Interviewer: The target is a J domain-containing protein from Emiliania huxleyi: YYDMMEVAPTAPYAEIKKGYKRMSLKVHPDKVMERADVDEDEASEAFRALKAAYDVLNDSQLRDVYDKFG

The starting antibody Fv, numbered sequentially along each chain, is: VH: EVQLQQSGAELVKPGASVKLSCTASGFTLSDGQVHWVKQRPEQGLEWIGRIVPRKGKTRYDPKFQGKATITADTSSNSAYLQVSSLTSEDTAVYYCARENPLSPDENYWGQGTSVTVSS VL: DIQMTQTTSSLSASLGDRVTISCRASQDIQIFLNWYQQKPDGTVKLLIYYTDDLKSGVPSRFSGSGSGTDYSLTISNLEQEDVATYFCQQSLSPPYTFGGGTKLEIK

The predicted pose of the binder on its target:
Amino acid sequence: YYDMMEVAPTAPYAEIKKGYKRMSLKVHPDKVMERADVDEDEASEAFRALKAAYDVLNDSQLRDVYDKFG
Amino acid sequence: EVQLQQSGAELVKPGASVKLSCTASGFTLSDGQVHWVKQRPEQGLEWIGRIVPRKGKTRYDPKFQGKATITADTSSNSAYLQVSSLTSEDTAVYYCARENPLSPDENYWGQGTSVTVSS
Amino acid sequence: DIQMTQTTSSLSASLGDRVTISCRASQDIQIFLNWYQQKPDGTVKLLIYYTDDLKSGVPSRFSGSGSGTDYSLTISNLEQEDVATYFCQQSLSPPYTFGGGTKLEIK
């Protein structure tokens, strides 16, 4: 998950949020439509995966579990 | 300087159509998306739809589907909103706004165009 | 469609005050929230994007916060020029709906 947001595993929540914002711009299916090299279905799948990772890393309990068990 | 210049006020009859323009200066419309927003007198903002000028692709709020038509002409750096079958419900100020999804700080609004529908 | 609700339609405060304007989404909008200022003359400007990113040129007394369905705009040290109507807008998925607006007046 940390790799998806390009942040360190020790990153504070503020850096995780910045990584989520930065990566969202690259994969949001409606906001990347002007790019010729982007497939909408692939963007949608990547965006859902990014959101799922963010939901884990931005929650203190879910992040703690993730850090212990992967 | 960067701006979106909208066409002038319109006074139109019920049943007619109107076509509003929005011209960019200081940036290229094809680098982003153009949105159109309606504001009825003493009311809030309503998103009508947007166009991706590079591809000509549009998206509309379903309640404006068939009522509004958004187009763009990249050669004139302009976007357009056509509102058809005008009624009193269409009396509003219409705004265009440019969003650059890769650089969200590059968000600019036009000054608005007043459309008045009267018999 | 995602419904955006601003339950406070108008707000009156004094110069130098700190005010908070609330915005609620009908579903999780994943921090995709913008704040706009509409001056009495009709001029509309973006203040904040992605919940808490301040647009260039906007005074630092404006700040945003929130997550999930609940978001807020805070204006500290109110100035006369802050008299305006403030709108939230979700930017997650079309239609990109707005809240009903909150009109701020200085008493």

Designer: Every structure and change in binding here is predicted, not measured.

Interviewer: Light D53 in CDR-L2 forms a salt bridge with target K21, and light Y96 in CDR-L3 hydrogen-bonds to target D30. Is the light D53W+Y96N mutant a stronger binder?

Designer: No, it is predicted to be weaker, with no reliable pose. Tryptophan lacks the charge and asparagine has less reach, so either could be responsible.

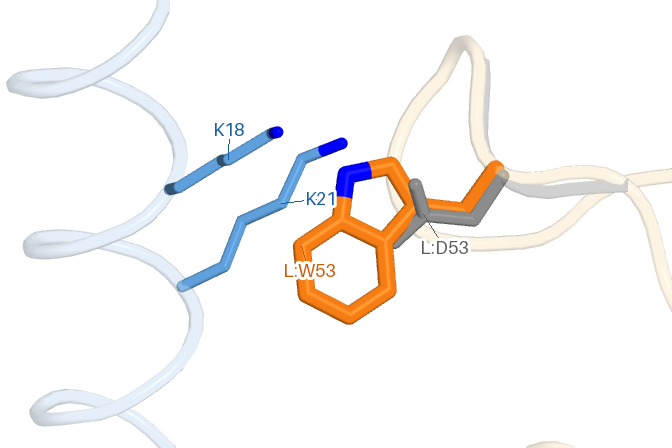
Light D53W, overlaid on the earlier pose near target K18 and K21, with the old side chain gray, the new orange and target residues blue. Only one of the repeated predictions is pictured each time, with dashes for its possible hydrogen bonds; the text goes by what most predictions agree on, which may be fewer bonds.

Interviewer: Light Y50 lies against target K21 and L25. How does light Y50R+Y96N alter recognition?

Designer: Predicted recognition worsens, and the placement is uncertain. Arginine may repel target K21, while the bond to target D30 is again at risk.

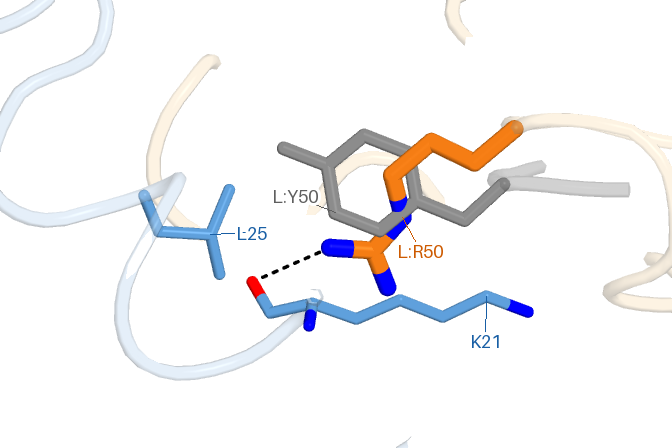
Light Y50R beside target K21 and L25.

Interviewer: In CDR-H2, heavy R54 grazes target E34 and heavy R59 grazes target D30. How would heavy R54E+R59H change the interaction?

Designer: It would likely weaken it. No clear pose emerges, but even glancing arginines may supply useful positive charge near this acidic patch.

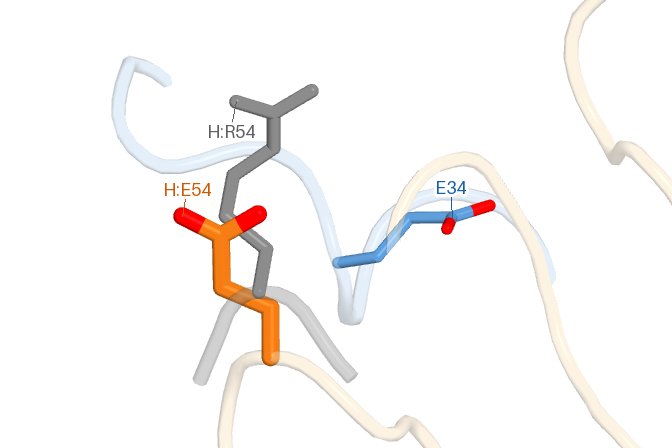
Heavy R54E near target E34.

Interviewer: Light Q30 in CDR-L1 hydrogen-bonds to target Y20 and rests on K51. Does heavy R54K + light Q30N bind more strongly?

Designer: No, it is predicted to bind about as well, so the baseline stays. Lysine preserves the charge near target E34, and asparagine trades the bond to target Y20 for one to D55, perhaps an even exchange.

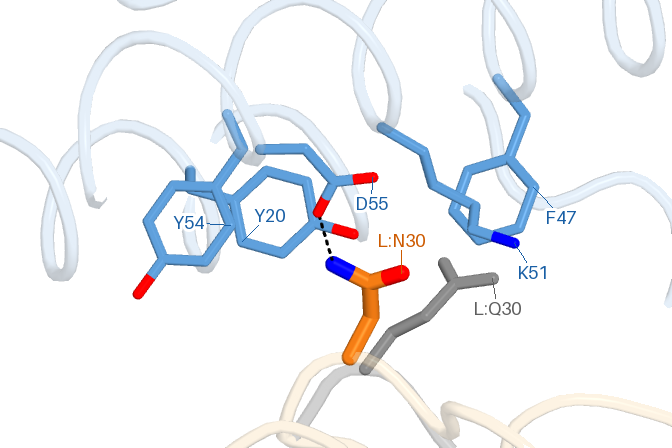
Light Q30N among target Y20, F47, K51, Y54 and D55.

Interviewer: Heavy L102 in CDR-H3 brushes target L25, and light D53 pairs with target K21. What does heavy L102T + light D53L do to recognition?

Designer: It worsens in the prediction, leaving the pose unresolved. Losing the salt bridge is a plausible cause, though threonine also offers less hydrophobic surface.

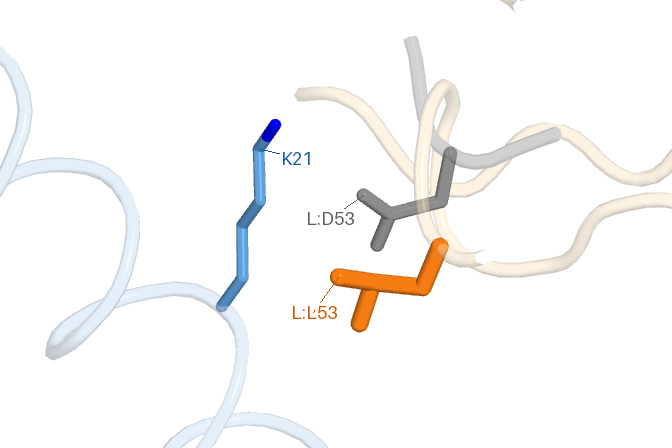
Light D53L beside target K21.

Interviewer: Light L92 sits against target F47, its backbone bonded to target H28. How would light L92I+Y96G, which also replaces the partner of target D30, change the interaction?

Designer: It is expected to weaken it, and the geometry is unclear. Glycine removes the tyrosine side chain entirely, and isoleucine's earlier branching may fit differently.

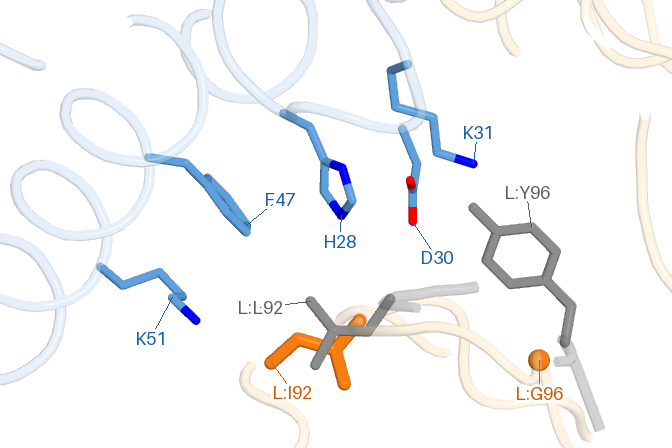
Light L92I+Y96G with target H28, D30, K31, F47 and K51.

Interviewer: Heavy E99 forms a salt bridge with target K31, and light Q30 bonds to target Y20. Is heavy E99I + light Q30F stronger?

Designer: No, predicted binding is weaker, without a dependable pose. Both edits replace polar partners with hydrophobic groups, possibly leaving target K31 short of a countercharge.

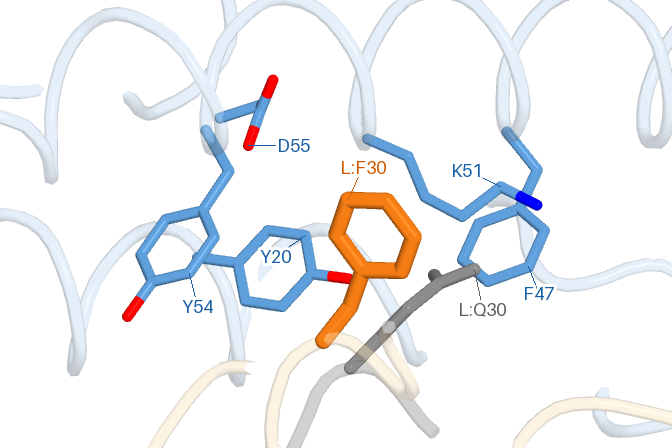
Light Q30F among target Y20, F47, K51, Y54 and D55.

Interviewer: Heavy P104 touches target L25, and light I31 lies along target K17, Y20 and K21. How does heavy P104Y + light I31Y alter recognition?

Designer: Predicted recognition improves, making this the baseline. Heavy Y104 still touches target L25. Light Y31 keeps its neighbours and reaches target Y54, packing and hydrogen-bonding there, while light Y50 gains bonds to target S24 and the K21 backbone. The extra reach plausibly helps, but neither edit is isolated.

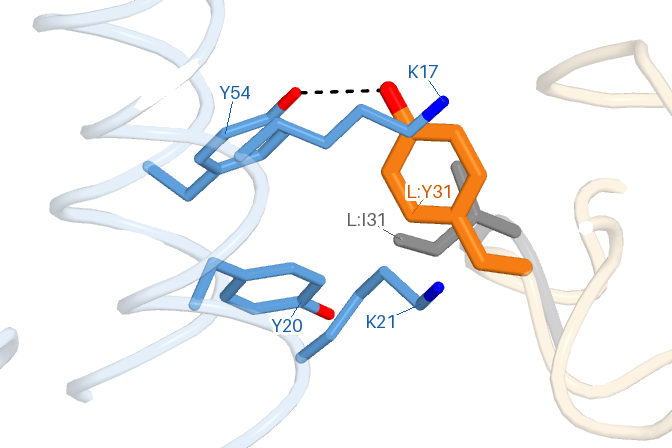
Light I31Y among target K17, Y20, K21 and Y54.

Interviewer: Light F32 nestles among target S24, H28, K31 and F47, and light Y96 still bonds to target D30. What would light F32A+Y96G do?

Designer: It would weaken predicted binding greatly, with no trustworthy pose. Removing both rings probably hollows out the middle of the interface.

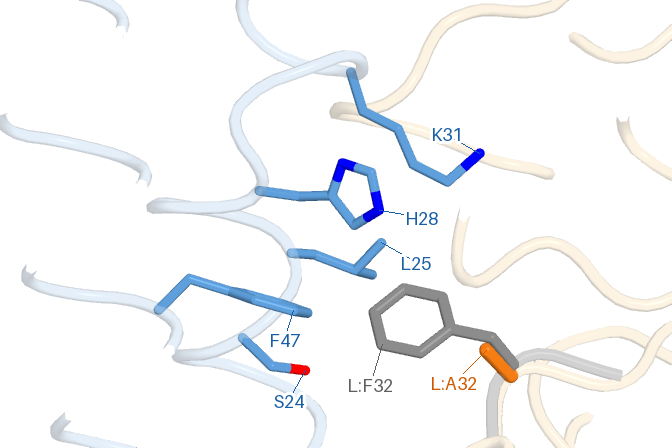
Light F32A, overlaid on the earlier pose, with target S24, L25, H28, K31 and F47.

Interviewer: Light Y50 contacts target K21, S24 and L25, and light D52 bridges target K17 and K21. Is light Y50D+D52Q a stronger binder?

Designer: No, it is predicted to be far weaker and cannot be placed reliably. Moving the acid preserves net charge, but probably sacrifices both ring packing and well-positioned salt bridges.

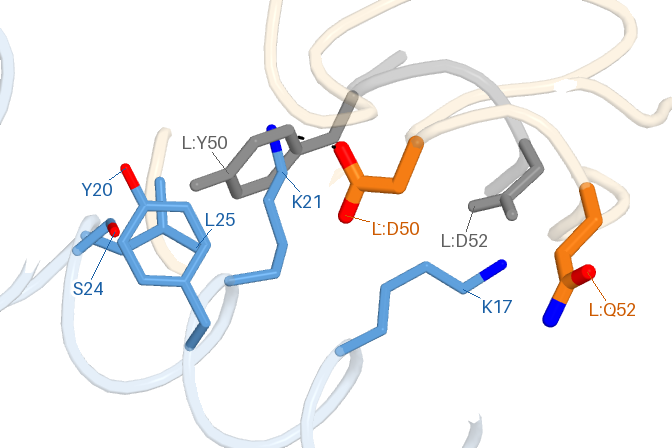
Light Y50D+D52Q with target K17, Y20, K21, S24 and L25.

Interviewer: Light Y31 spans target K17, Y20, K21 and Y54. How does light Y31E+Y96Q, also changing the residue bonded to target D30, affect recognition?

Designer: Modelled recognition worsens. Glutamate pairs with target K17 but loses the ring's packing, and glutamine only skims target D30 and K31. Light D28 also loses its salt bridge to target K51. New contacts, including heavy R59 with target E40, apparently cannot compensate.

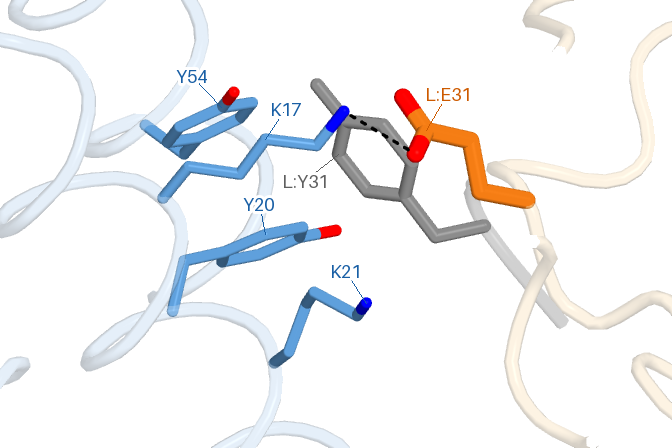
Light Y31E among target K17, Y20, K21 and Y54.

Interviewer: Light Q30 meets target Y20 and K51, and light L92 meets target H28 and F47. How would light Q30D+L92Y change the interaction?

Designer: It would likely weaken it. Yet aspartate keeps the bond to target Y20 and forms a salt bridge with K51, while tyrosine retains leucine's partners. The contacts don't explain this loss.

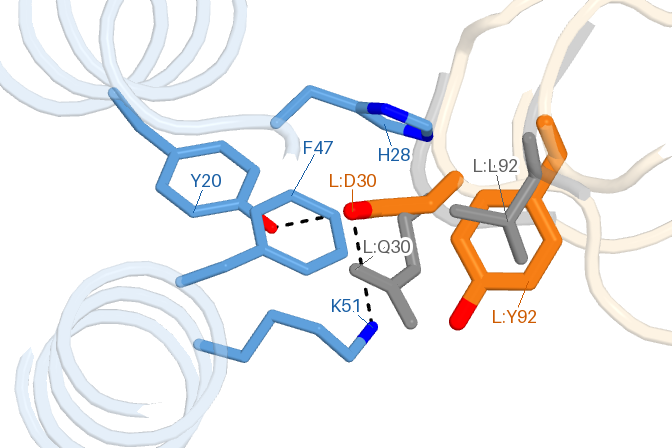
Light Q30D+L92Y with target Y20, H28, F47 and K51.

Interviewer: Light Y31 reaches from target K17 to Y54, and light F32 sits by target H28 and F47. Does light Y31K+F32W bind better?

Designer: No, much worse by prediction, with no settled pose. Lysine may repel target K17 and K21, and tryptophan may be too bulky.

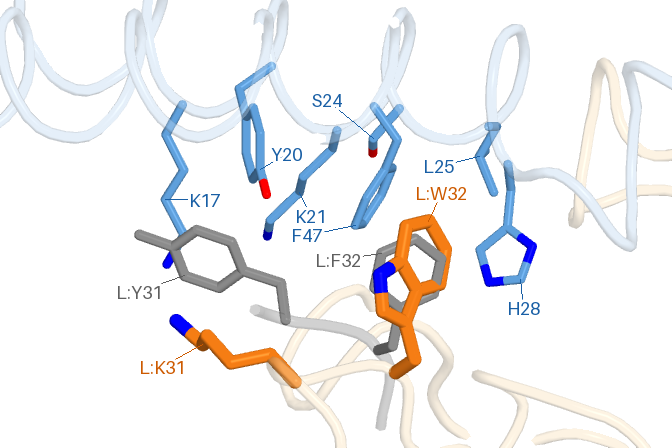
Light Y31K+F32W with target K17, Y20, K21, S24, L25, H28 and F47.

Interviewer: Heavy P101 rests on target K31, as does light F32. How does heavy P101A + light F32Y alter recognition?

Designer: Recognition is predicted to improve, and this becomes the baseline. Alanine keeps the contact with target K31. Tyrosine packs against target L25, H28, K31 and F47, and hydrogen-bonds to S24's side chain and backbone. Adding a hydroxyl to a ring that already fits seems useful, though alanine may contribute.

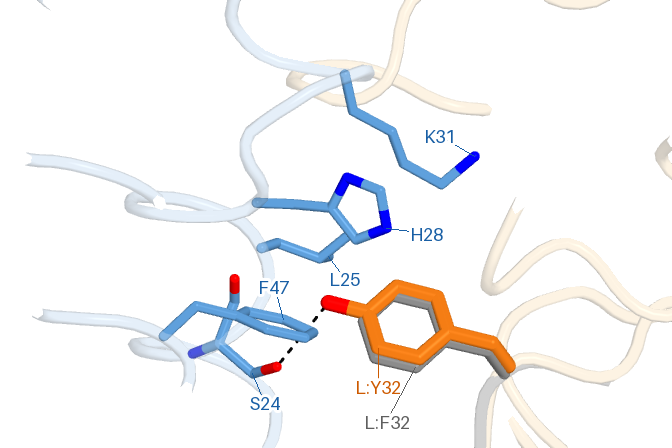
Light F32Y among target S24, L25, H28, K31 and F47.

Interviewer: Light Q30 still bonds to target Y20, and light L92 still covers target F47. What would light Q30N+L92E do to the interaction?

Designer: It is expected to weaken it. Asparagine bonds to target K51 instead, and glutamate keeps the backbone bond to target H28 but loses F47. Since light Q30N was tolerated in an earlier pairing, the lost hydrophobic contact is the likelier cause.

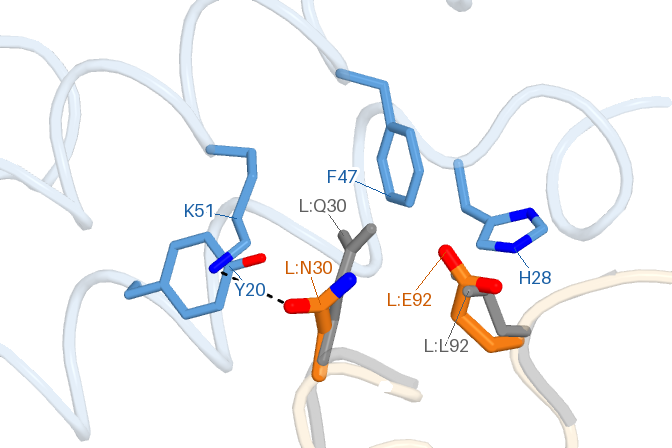
Light Q30N+L92E with target Y20, H28, F47 and K51.

Interviewer: Heavy D31 in CDR-H1 just reaches target E34, and light L92 adjoins target H28 and F47. Is heavy D31P + light L92R stronger?

Designer: No, predicted binding is far weaker, and the pose is doubtful. Arginine puts charge against a hydrophobic ring, and proline may distort its loop.

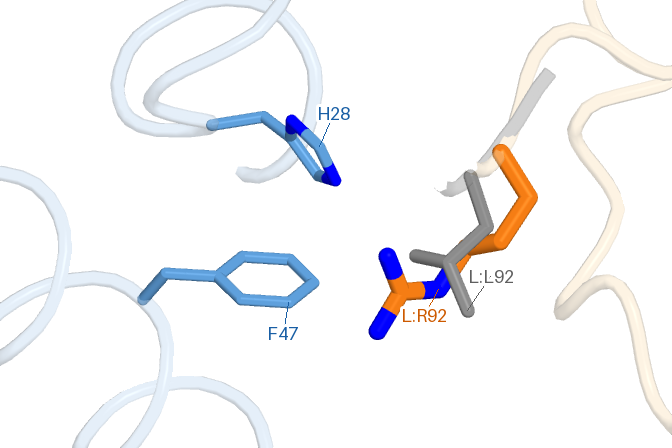
Light L92R beside target H28 and F47.

Interviewer: Heavy Q33 hydrogen-bonds to target E34 and the D30 backbone, while heavy N100 has no lasting target contact. How does heavy Q33F+N100R alter recognition?

Designer: Predicted recognition improves, so both edits join the baseline. Phenylalanine lies against target K31, M33 and E34, arginine forms a salt bridge with E34, and heavy R59 now pairs with target D30. The edits may cooperate, with arginine taking over glutamine's polar role as the ring adds packing.

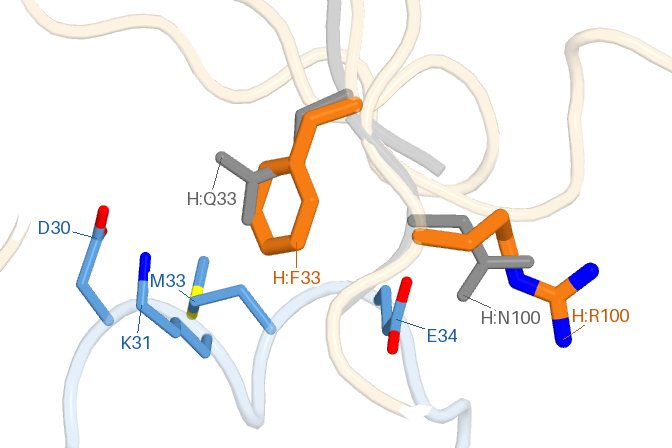
Heavy Q33F+N100R with target D30, K31, M33 and E34.

Interviewer: Which design is best overall?

Designer: That one, combining heavy Q33F+N100R+P101A+P104Y with light I31Y+F32Y. It is predicted to bind far better than the start, with a confidently modelled interface.

Its sequence is: VH: EVQLQQSGAELVKPGASVKLSCTASGFTLSDGFVHWVKQRPEQGLEWIGRIVPRKGKTRYDPKFQGKATITADTSSNSAYLQVSSLTSEDTAVYYCARERALSYDENYWGQGTSVTVSS VL: DIQMTQTTSSLSASLGDRVTISCRASQDIQYYLNWYQQKPDGTVKLLIYYTDDLKSGVPSRFSGSGSGTDYSLTISNLEQEDVATYFCQQSLSPPYTFGGGTKLEIK

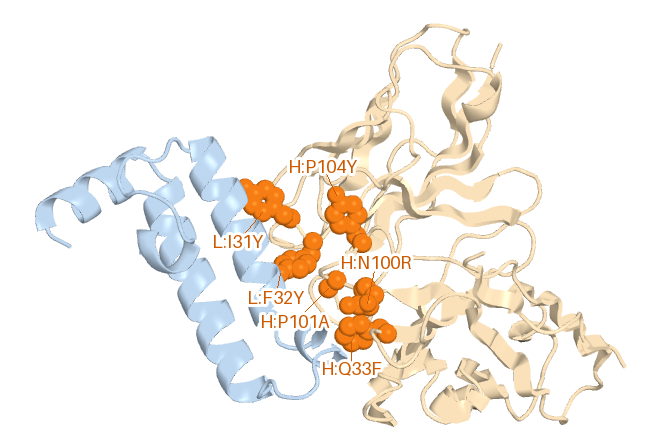
The final complex, with the target pale blue, the binder pale orange and side chains differing from the start as orange spheres.

Interviewer: What does this target want from a binder?

Designer: The predictions favor tyrosines that both pack and hydrogen-bond: light Y31 reaching target Y54, light Y32 by target S24, light Y50 along target K21, and light Y96 at target D30. They favor hydrophobic cover from light L92 on target F47 and heavy F33 by target M33.

Charge works best when matched locally. Light D28, D52 and D53 and heavy E99 face the target's lysines, while heavy R50, R59 and R100 meet target D30 and E34.

The predictions argue against stripping those rings, removing those countercharges, or putting charge at light 31 or 92, and an added salt bridge is no guarantee of improvement. Because every mutant pairs edits, these preferences for individual positions remain inferences.